# Mutating a nanobody against a peptidase C51 domain-containing protein

The target is a peptidase C51 domain-containing protein.

Target sequence: MMHDKAAEYIGINAERKRGLMNYYNENCARFVKPSRRYYIKDGDNWCAMFTSVIANMYGLSPDQFPYEVSVGEQVKLARQMGIYTANMELAKPDDLIIFDWQGVNGWPDHVGFIKEIKNGVITTIEGNYKGTVGGRIIAMNSKFINGVIRL

Starting nanobody, numbered sequentially rather than by an antibody scheme: EVQLLESGGGLVQPGGSLRLSCAASGRTSSLAFMGWFRQAPGKGREFVATILLDSGSAYYGDSVKGRFTISRDNSKNTAYLQMNSLRAEDTAVYYCAALRRDGGRFNDAEDYNYWGQGTQVTVSS

The predicted pose of the binder on its target:
């Protein structure tokens, strides 16, 4: 499962984080259309990059996964691919959960993997969680959830 | 209210093992995770391990993966941390902590709602 691979990175240090960024630039960036292609740098927000790295390591093609470094652009691509939904009843482990913590403009600002869903509570694995990989629990009906990308 | 009663700890040689226990009492049905953080002198609290009580899913800090194992016994509302292959850098005060179901980051000490008093683990070189 992709969420198991993602969990292997919980608590990684800066050197291992750089390794993930190098992986993205070498293996994932080429799947982004040239007008959007961006080589991620230290200091950038990297939660969408992290999801792309894990998906690539797991073997997903660009026909199956919305490769991107921007959460907003990743969701936009997922909508074009027909795999985005705001209906949390459809959420499953390995889906991408999309957050809008700011709530101001409706533009999503964070992404992670769903690890498990039980008793109306979602457990996640997320990149760029205080500078490392981490996770959280959140109620399925939380106002901060924008939706999911179904994978 | 939840109270956490810790036991275990002590002095051990490098390569040795210790087992920590943490028993929860009170409104334990409100808890999602039980786990441990550790604090060496002059440092912040470092995530060690945590377990989701409902499923038994366990998560580990990068520095302890493969050496430490967290488990739980829901009939006793108790979590256990088996610490093997101990090293000098594992020397710290270990704090049991519990995270409520209403949300939070399970590897972030700031999000945990209930804390034990801490127990000293010393690995002498």
């Amino acid at each position: 499962m992709m969420h198991d691979k993602a969990a292997e990175y919980i608590g990684i240090n800066a050197e291992r984080k750089r390794g993930l960024m190098n992986y993205y630039n070498e293996n994932c960036a080429r799947f982004v259309k040239p007008s959007r292609r961006y080589y991620i740098k230290d200091g950038d927000n990297w939660c969408a990059m992290f999801t792309s790295v894990i998906a690539n390591m797991y073997g997903l093609s660009p026909d199956q996964f919305p490769y991107e470094v921007s959460v907003g652009e990743q969701v936009k691509l997922a909508r074009q691919m027909g795999i985005y939904t705001a209906n949390m009843e459809l959420a499953k482990p390995d889906d991408l959960i999309i957050f809008d913590w700011q709530g101001v403009n409706g533009w999503p600002d964070h992404v992670g993997f769903i690890k498990e869903i039980k008793n109306g509570v979602i457990t996640t694995i997320e990149g760029n969680y205080k500078g490392t990989v981490g996770g959280r629990i959140i109620a399925m009906n939380s106002k901060f959830i924008n939706g999911v990308i179904r994978l | 209210e939840v109270q956490l009663l810790e036991s275990g700890g002590g002095l051990v040689q490098p390569g040795g093992s210790l087992r920590l226990s943490c028993a929860a009492s009170g409104r334990t049905s409100s808890l999602a995770f039980m786990g441990w953080f550790r604090q060496a002198p002059g440092k912040g609290r470092e995530f060690v391990a945590t377990i989701l009580l409902d499923s038994g899913s366990a998560y580990y800090g990068d520095s302890v993966k493969g050496r430490f194992t967290i488990s739980r016994d829901n009939s006793k509302n108790t979590a256990y941390l088996q610490m093997n292959s101990l090293r000098a850098e594992d020397t710290a005060v270990y704090y049991c902590a519990a995270l409520r179901r209403d949300g939070g980051r399970f590897n972030d000490a700031e999000d945990y709602n209930y804390w034990g008093q801490g127990t000293q683990v010393t690995v002498s070189s």

All structures and effects on binding described here are computed predictions, not measurements.

## R to H at position 105 and F to Y at position 106

The first mutant changes R to H at position 105 and F to Y at position 106, both in the binder's CDR3. It ranks better than the starting design and becomes the baseline.

Binder R105 holds a positive charge near target K130 and R136. The largely neutral histidine gives up a hydrogen bond to target Y129 but still rests against Y129 and R136, probably with less repulsion. Binder Y106 loses contact with target I10, keeps the backbone pairing with G135 and adds a hydrogen bond to the backbone of T124. Either mutation could account for the gain.

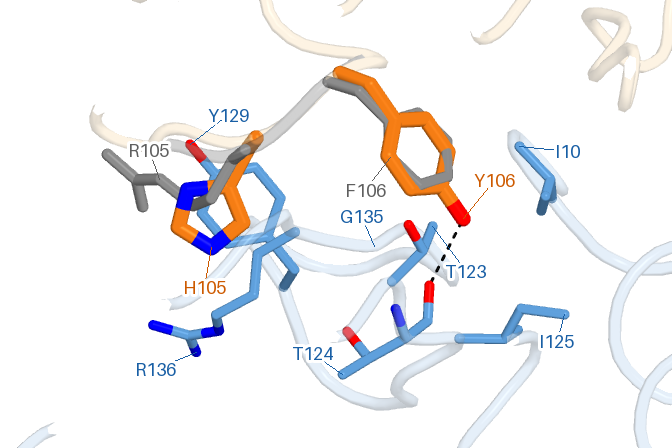
R to H at position 105 and F to Y at position 106, with old side chains gray, new ones orange and target residues, including T124, Y129 and R136, blue. The close-ups each come from a single predicted structure, whose polar contacts are dashed; some don't hold up in repeat predictions, and the text doesn't count them.

## G to F at position 104 and Y to H at position 106

With G to F at position 104 and Y to H at position 106, computed binding goes down sharply. In the baseline, these CDR3 residues form backbone hydrogen bonds with target I137 and G135. The mutant cannot be placed reliably on the target. Added bulk at 104 or a smaller, more polar ring at 106 may disturb that pairing.

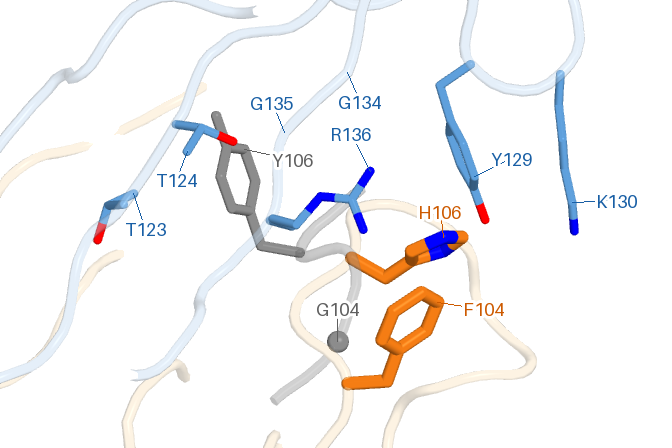
G to F at position 104 and Y to H at position 106, overlaid on the baseline pose near target T124, G135 and R136.

## G to P at position 104 and Y to R at position 106

Combining G to P at position 104 with Y to R at position 106 ranks far worse and yields no trustworthy complex. Proline restricts the backbone and lacks an amide hydrogen, which could spoil pairing with target I137. Arginine would bring positive charge near target R136. The two effects cannot be separated.

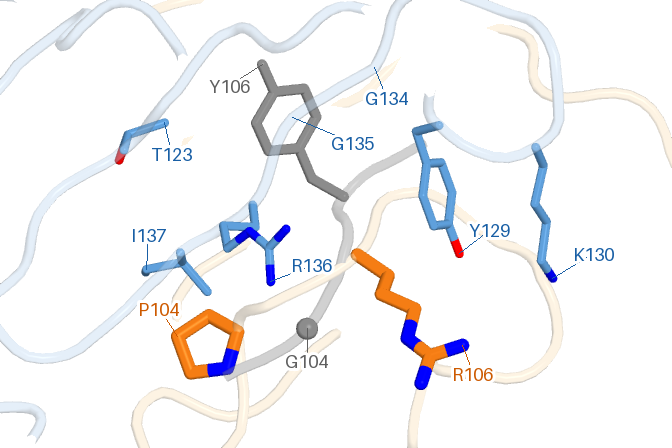
G to P at position 104 and Y to R at position 106, overlaid on the baseline pose near target G135, R136 and I137.

## N to L at position 107

On its own, N to L at position 107 is expected to hurt greatly. This CDR3 asparagine lies against target G134 and hydrogen bonds to the backbone of G135. Leucine touches target G134 and I10, but its side chain cannot form that bond, and binder K65 also loses contacts with target E8 and I10. Extra nonpolar contact seems a poor substitute for a well-placed amide.

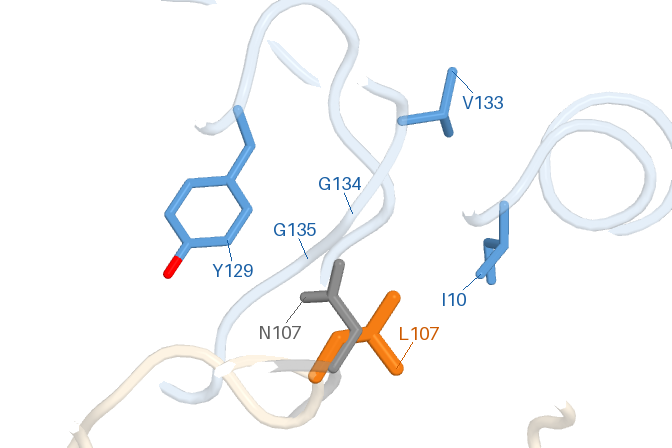
N to L at position 107, beside target I10, G134 and G135.

## Y to W at position 59 and D to Y at position 111

The mutant carrying Y to W at position 59 and D to Y at position 111 ranks far worse. In CDR2, tryptophan keeps the contacts with target I10 and K115 and reaches T123, while CDR3 position 111 only grazes target Y129 before and after. Binder H105 gains a hydrogen bond, but binder L52 and K65 lose packing against target E116 and E8, respectively. These mixed changes do not readily explain so large a drop.

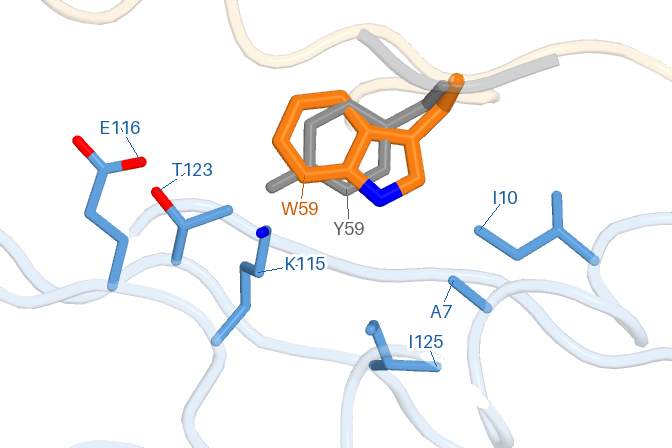
Y to W at position 59, near target I10, K115 and T123.

## D to Y at position 54 and Y to V at position 59

Computed binding goes down with D to Y at position 54 and Y to V at position 59, both in CDR2. Binder Y54 still meets target K118 but lacks the aspartate's hydrogen bond to N119. The short valine keeps target I10 and loses K115, and binder S57 no longer bonds to target E116. Any of these losses may contribute.

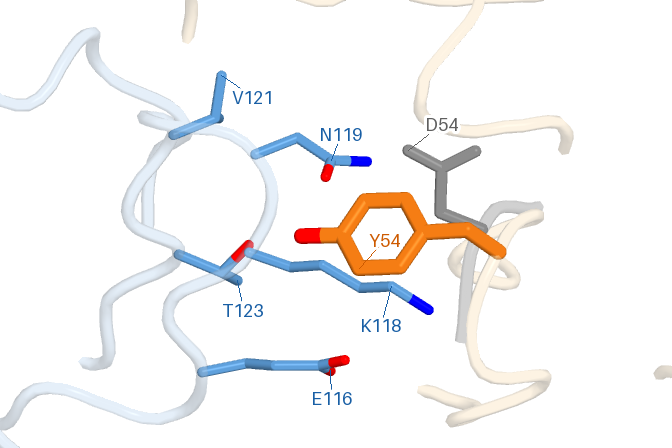
D to Y at position 54, with target E116, K118 and N119.

## Y to I at position 59 and D to E at position 111

Together, Y to I at position 59 and D to E at position 111 are expected to help, and both enter the baseline. Isoleucine, one carbon larger than valine, reaches both target I10 and K115, so these contacts need no aromatic ring. Binder E111 remains at the fringe of target Y129. Elsewhere, binder Y106 gains contact with target G134, while binder S57 and K65 each lose a hydrogen bond. The contacts give no clear reason for the improvement.

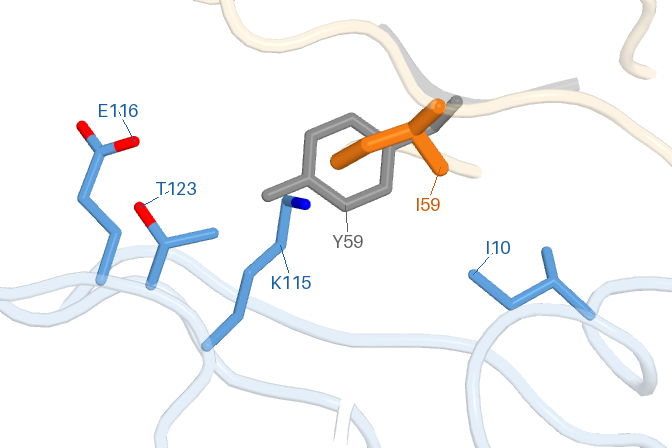
Y to I at position 59, beside target I10 and K115.

## D to S at position 108

Changing D to S at position 108 gives a mutant that ranks worse. Serine preserves this CDR3 residue's packing and hydrogen bond with target Y129, but the salt bridge to target K130 disappears. The negative charge therefore appears useful in its own right.

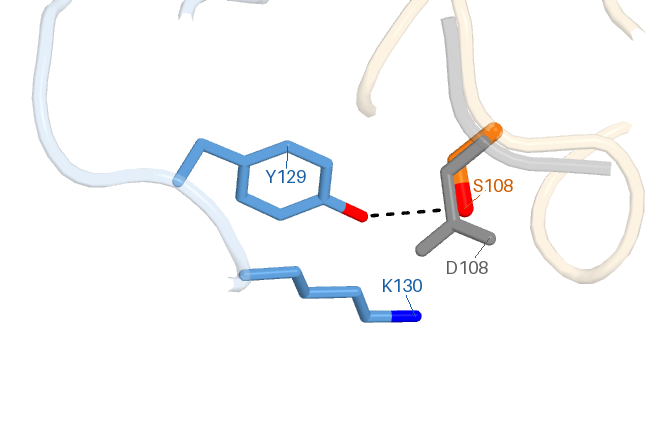
D to S at position 108, with target Y129 and K130.

## L to F at position 52

Computed binding goes up with L to F at position 52, and this CDR2 mutation is carried forward. In the baseline, leucine sits against only target T123. Phenylalanine spans target E116, K118, V121, T123 and I137, and its broad ring probably covers the nonpolar parts of these strand residues more fully.

The neighbors adjust as well. Binder F33 gains contact with target T123 as binder Y106 loses it, binder S55 meets target K118, and binder S57 trades a hydrogen bond with target K115 for one with E116.

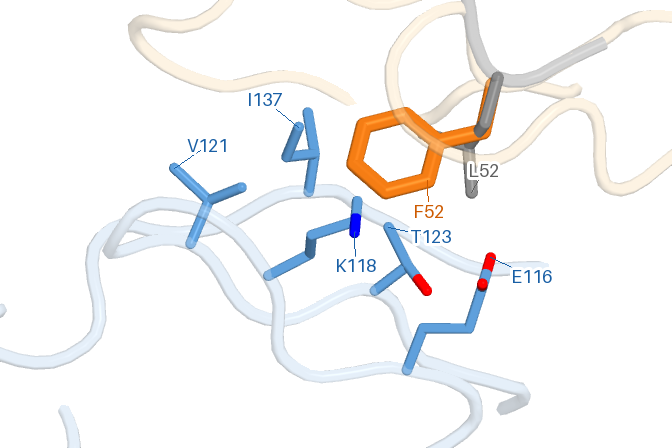
L to F at position 52, among target E116, K118, V121, T123 and I137.

## D to E at position 54 and E to D at position 111

The pairing of D to E at position 54 with E to D at position 111 ranks far worse. The longer binder E54 touches target K118 and N119 but loses the hydrogen bond to N119, and binder D111 has no lasting target contact. Binder F52 and S55 also lose contact with target V121 and K118, respectively. Since charge is conserved, side chain length probably matters at one or both positions.

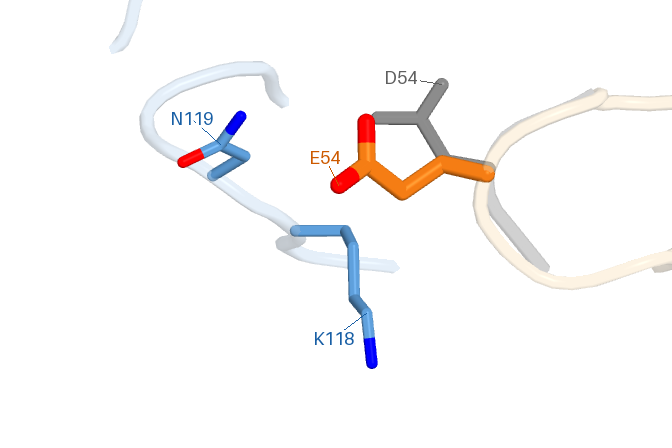
D to E at position 54, next to target K118 and N119.

## F to Q at position 33

In CDR1, F to Q at position 33 is expected to hurt severely. Binder F33 lies against target T123 and I137, sharing that patch with binder F52. With glutamine, the prediction settles on no dependable arrangement, suggesting that a flexible polar side chain cannot stand in for the ring.

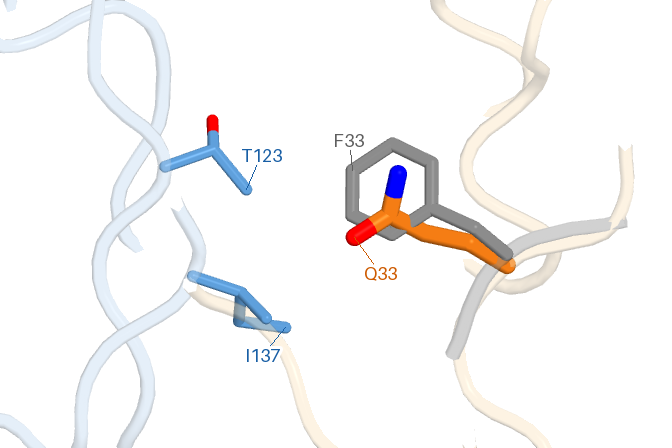
F to Q at position 33, overlaid on the baseline pose beside target T123 and I137.

## L to F at position 99

After L to F at position 99, computed binding goes down steeply. This CDR3 leucine only brushes target I137, yet the mutant has no reliable bound position. The contacts do not explain this, although a larger ring might crowd the binder's own loops.

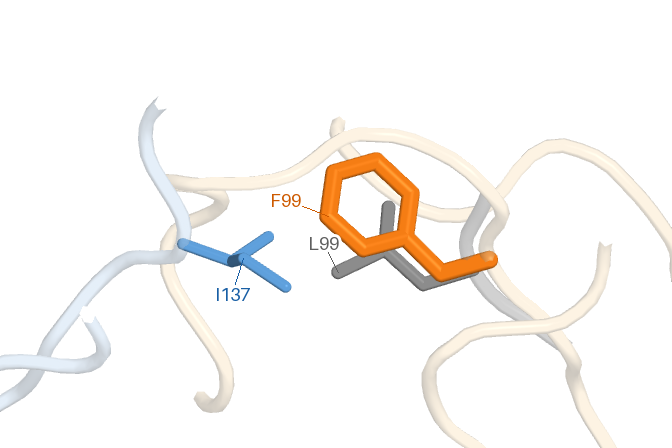
L to F at position 99, overlaid on the baseline pose near target I137.

## A to L at position 32

The CDR1 mutation A to L at position 32 ranks far worse. Alanine makes only marginal contact with target I137, and with leucine the complex becomes uncertain. Lack of room beside binder F33 is one possible cause, though the contacts do not establish it.

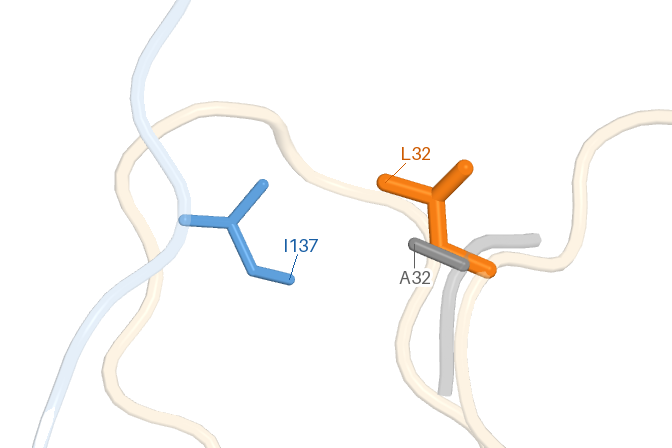
A to L at position 32, near target I137.

## F to Y at position 33 and Y to S at position 106

Mutating F to Y at position 33 and Y to S at position 106 is expected to hurt badly, and no convincing complex emerges. The first mutation adds a hydroxyl to a ring that meets target T123 and I137. The second removes the ring from the residue lying along target G134, G135 and R136. Either could be responsible.

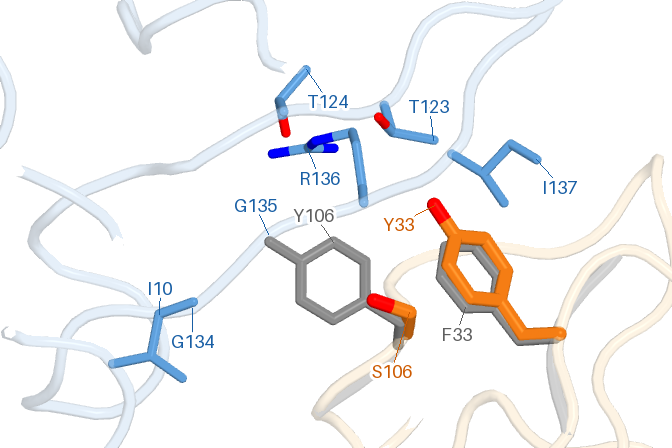
F to Y at position 33 and Y to S at position 106, overlaid on the baseline pose near target T123, G135 and I137.

## D to P at position 108

With D to P at position 108, the design ranks far worse. Proline still touches target Y129 but loses both the hydrogen bond to it and the salt bridge to K130. Serine, which keeps the hydrogen bond, costs less against its own baseline. That bond may explain the difference, as may proline's constraint on the loop.

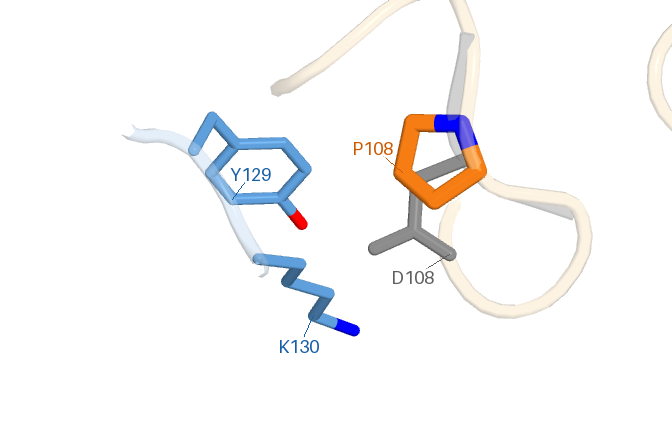
D to P at position 108, beside target Y129 and K130.

## I to W at position 59 and H to W at position 105

Computed binding goes down when I to W at position 59 accompanies H to W at position 105. Binder W59 meets the same target residues as isoleucine. Binder W105 spreads onto target E126 and G134 but loses the hydrogen bond that histidine now makes to R136. Binder F52 also loses target K118, and binder K65 its bond to target A7. Broader contact evidently need not mean a better fit, though neither tryptophan can be singled out.

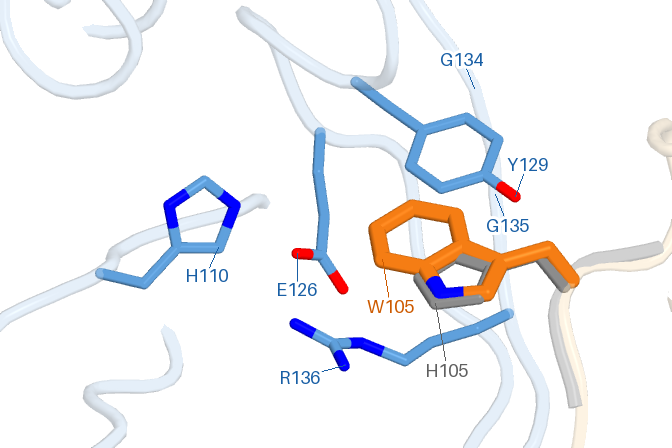
H to W at position 105, among target E126, Y129, G134 and R136.

## G to H at position 104

The single mutation G to H at position 104 ranks worse. The backbone hydrogen bond with target I137 survives, and the side chain adds no contact, so the contacts leave the decline unexplained. Glycine may simply adopt the loop's shape more easily, which would also fit the mutants containing phenylalanine or proline here.

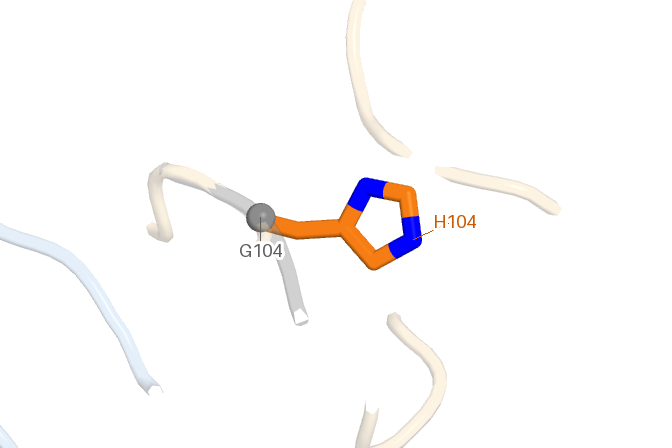
G to H at position 104, with no target residue close enough to be drawn.

## S to G at position 57

Computed binding goes down markedly with S to G at position 57. This CDR2 serine hydrogen bonds to target E116, whereas glycine makes no persistent contact, and binder S55 also loses touch with target K118. The missing hydroxyl and a looser loop may both contribute.

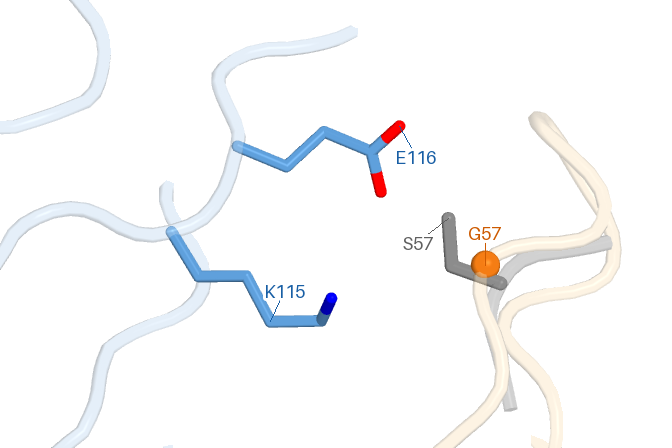
S to G at position 57, near target K115 and E116.

## The resulting design and what the target favors

The best design ranks far better than the start and has a confidently predicted interface. It carries L to F at position 52, Y to I at position 59, R to H at position 105, F to Y at position 106 and D to E at position 111.

Final sequence: EVQLLESGGGLVQPGGSLRLSCAASGRTSSLAFMGWFRQAPGKGREFVATIFLDSGSAIYGDSVKGRFTISRDNSKNTAYLQMNSLRAEDTAVYYCAALRRDGGHYNDAEEYNYWGQGTQVTVSS

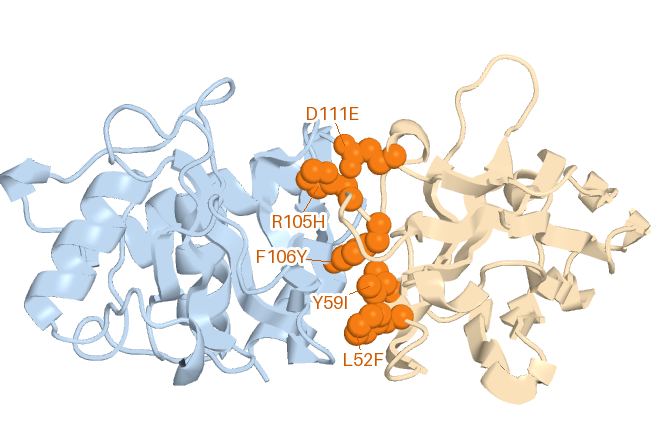
The final complex, with the target pale blue, the binder pale orange and side chains that differ from the start as orange spheres.

The predictions favor nonpolar aromatic rings at binder positions 33 and 52, covering target T123 and I137. Beside this patch they favor short polar side chains, with binder D54 bonding to target N119 and binder S55 and S57 to target E116. A medium-sized hydrophobic residue at binder position 59 appears to suit target I10 and K115, although it is never tested alone.

In CDR3, the favored design pairs the backbones of G104 and Y106 with target I137 and G135. It places a largely neutral histidine at 105 beside target R136, and uses tyrosine at 106 and asparagine at 107 to hydrogen bond to the target's backbone. Acidic binder residues meet the target's positive charges: D108 and E110 pair with target K130, and framework D62 with target R16.

The predictions argue against removing the polar groups at binder positions 57, 107 and 108, replacing G104, or enlarging A32 and L99. Mutants with tryptophan at 59 or a longer residue at 54 also fare poorly, though always alongside a second mutation. Added bulk is most clearly favored at position 52, where a ring extends across the target's strands while the neighboring CDR2 residues stay hydrogen bonded to the target.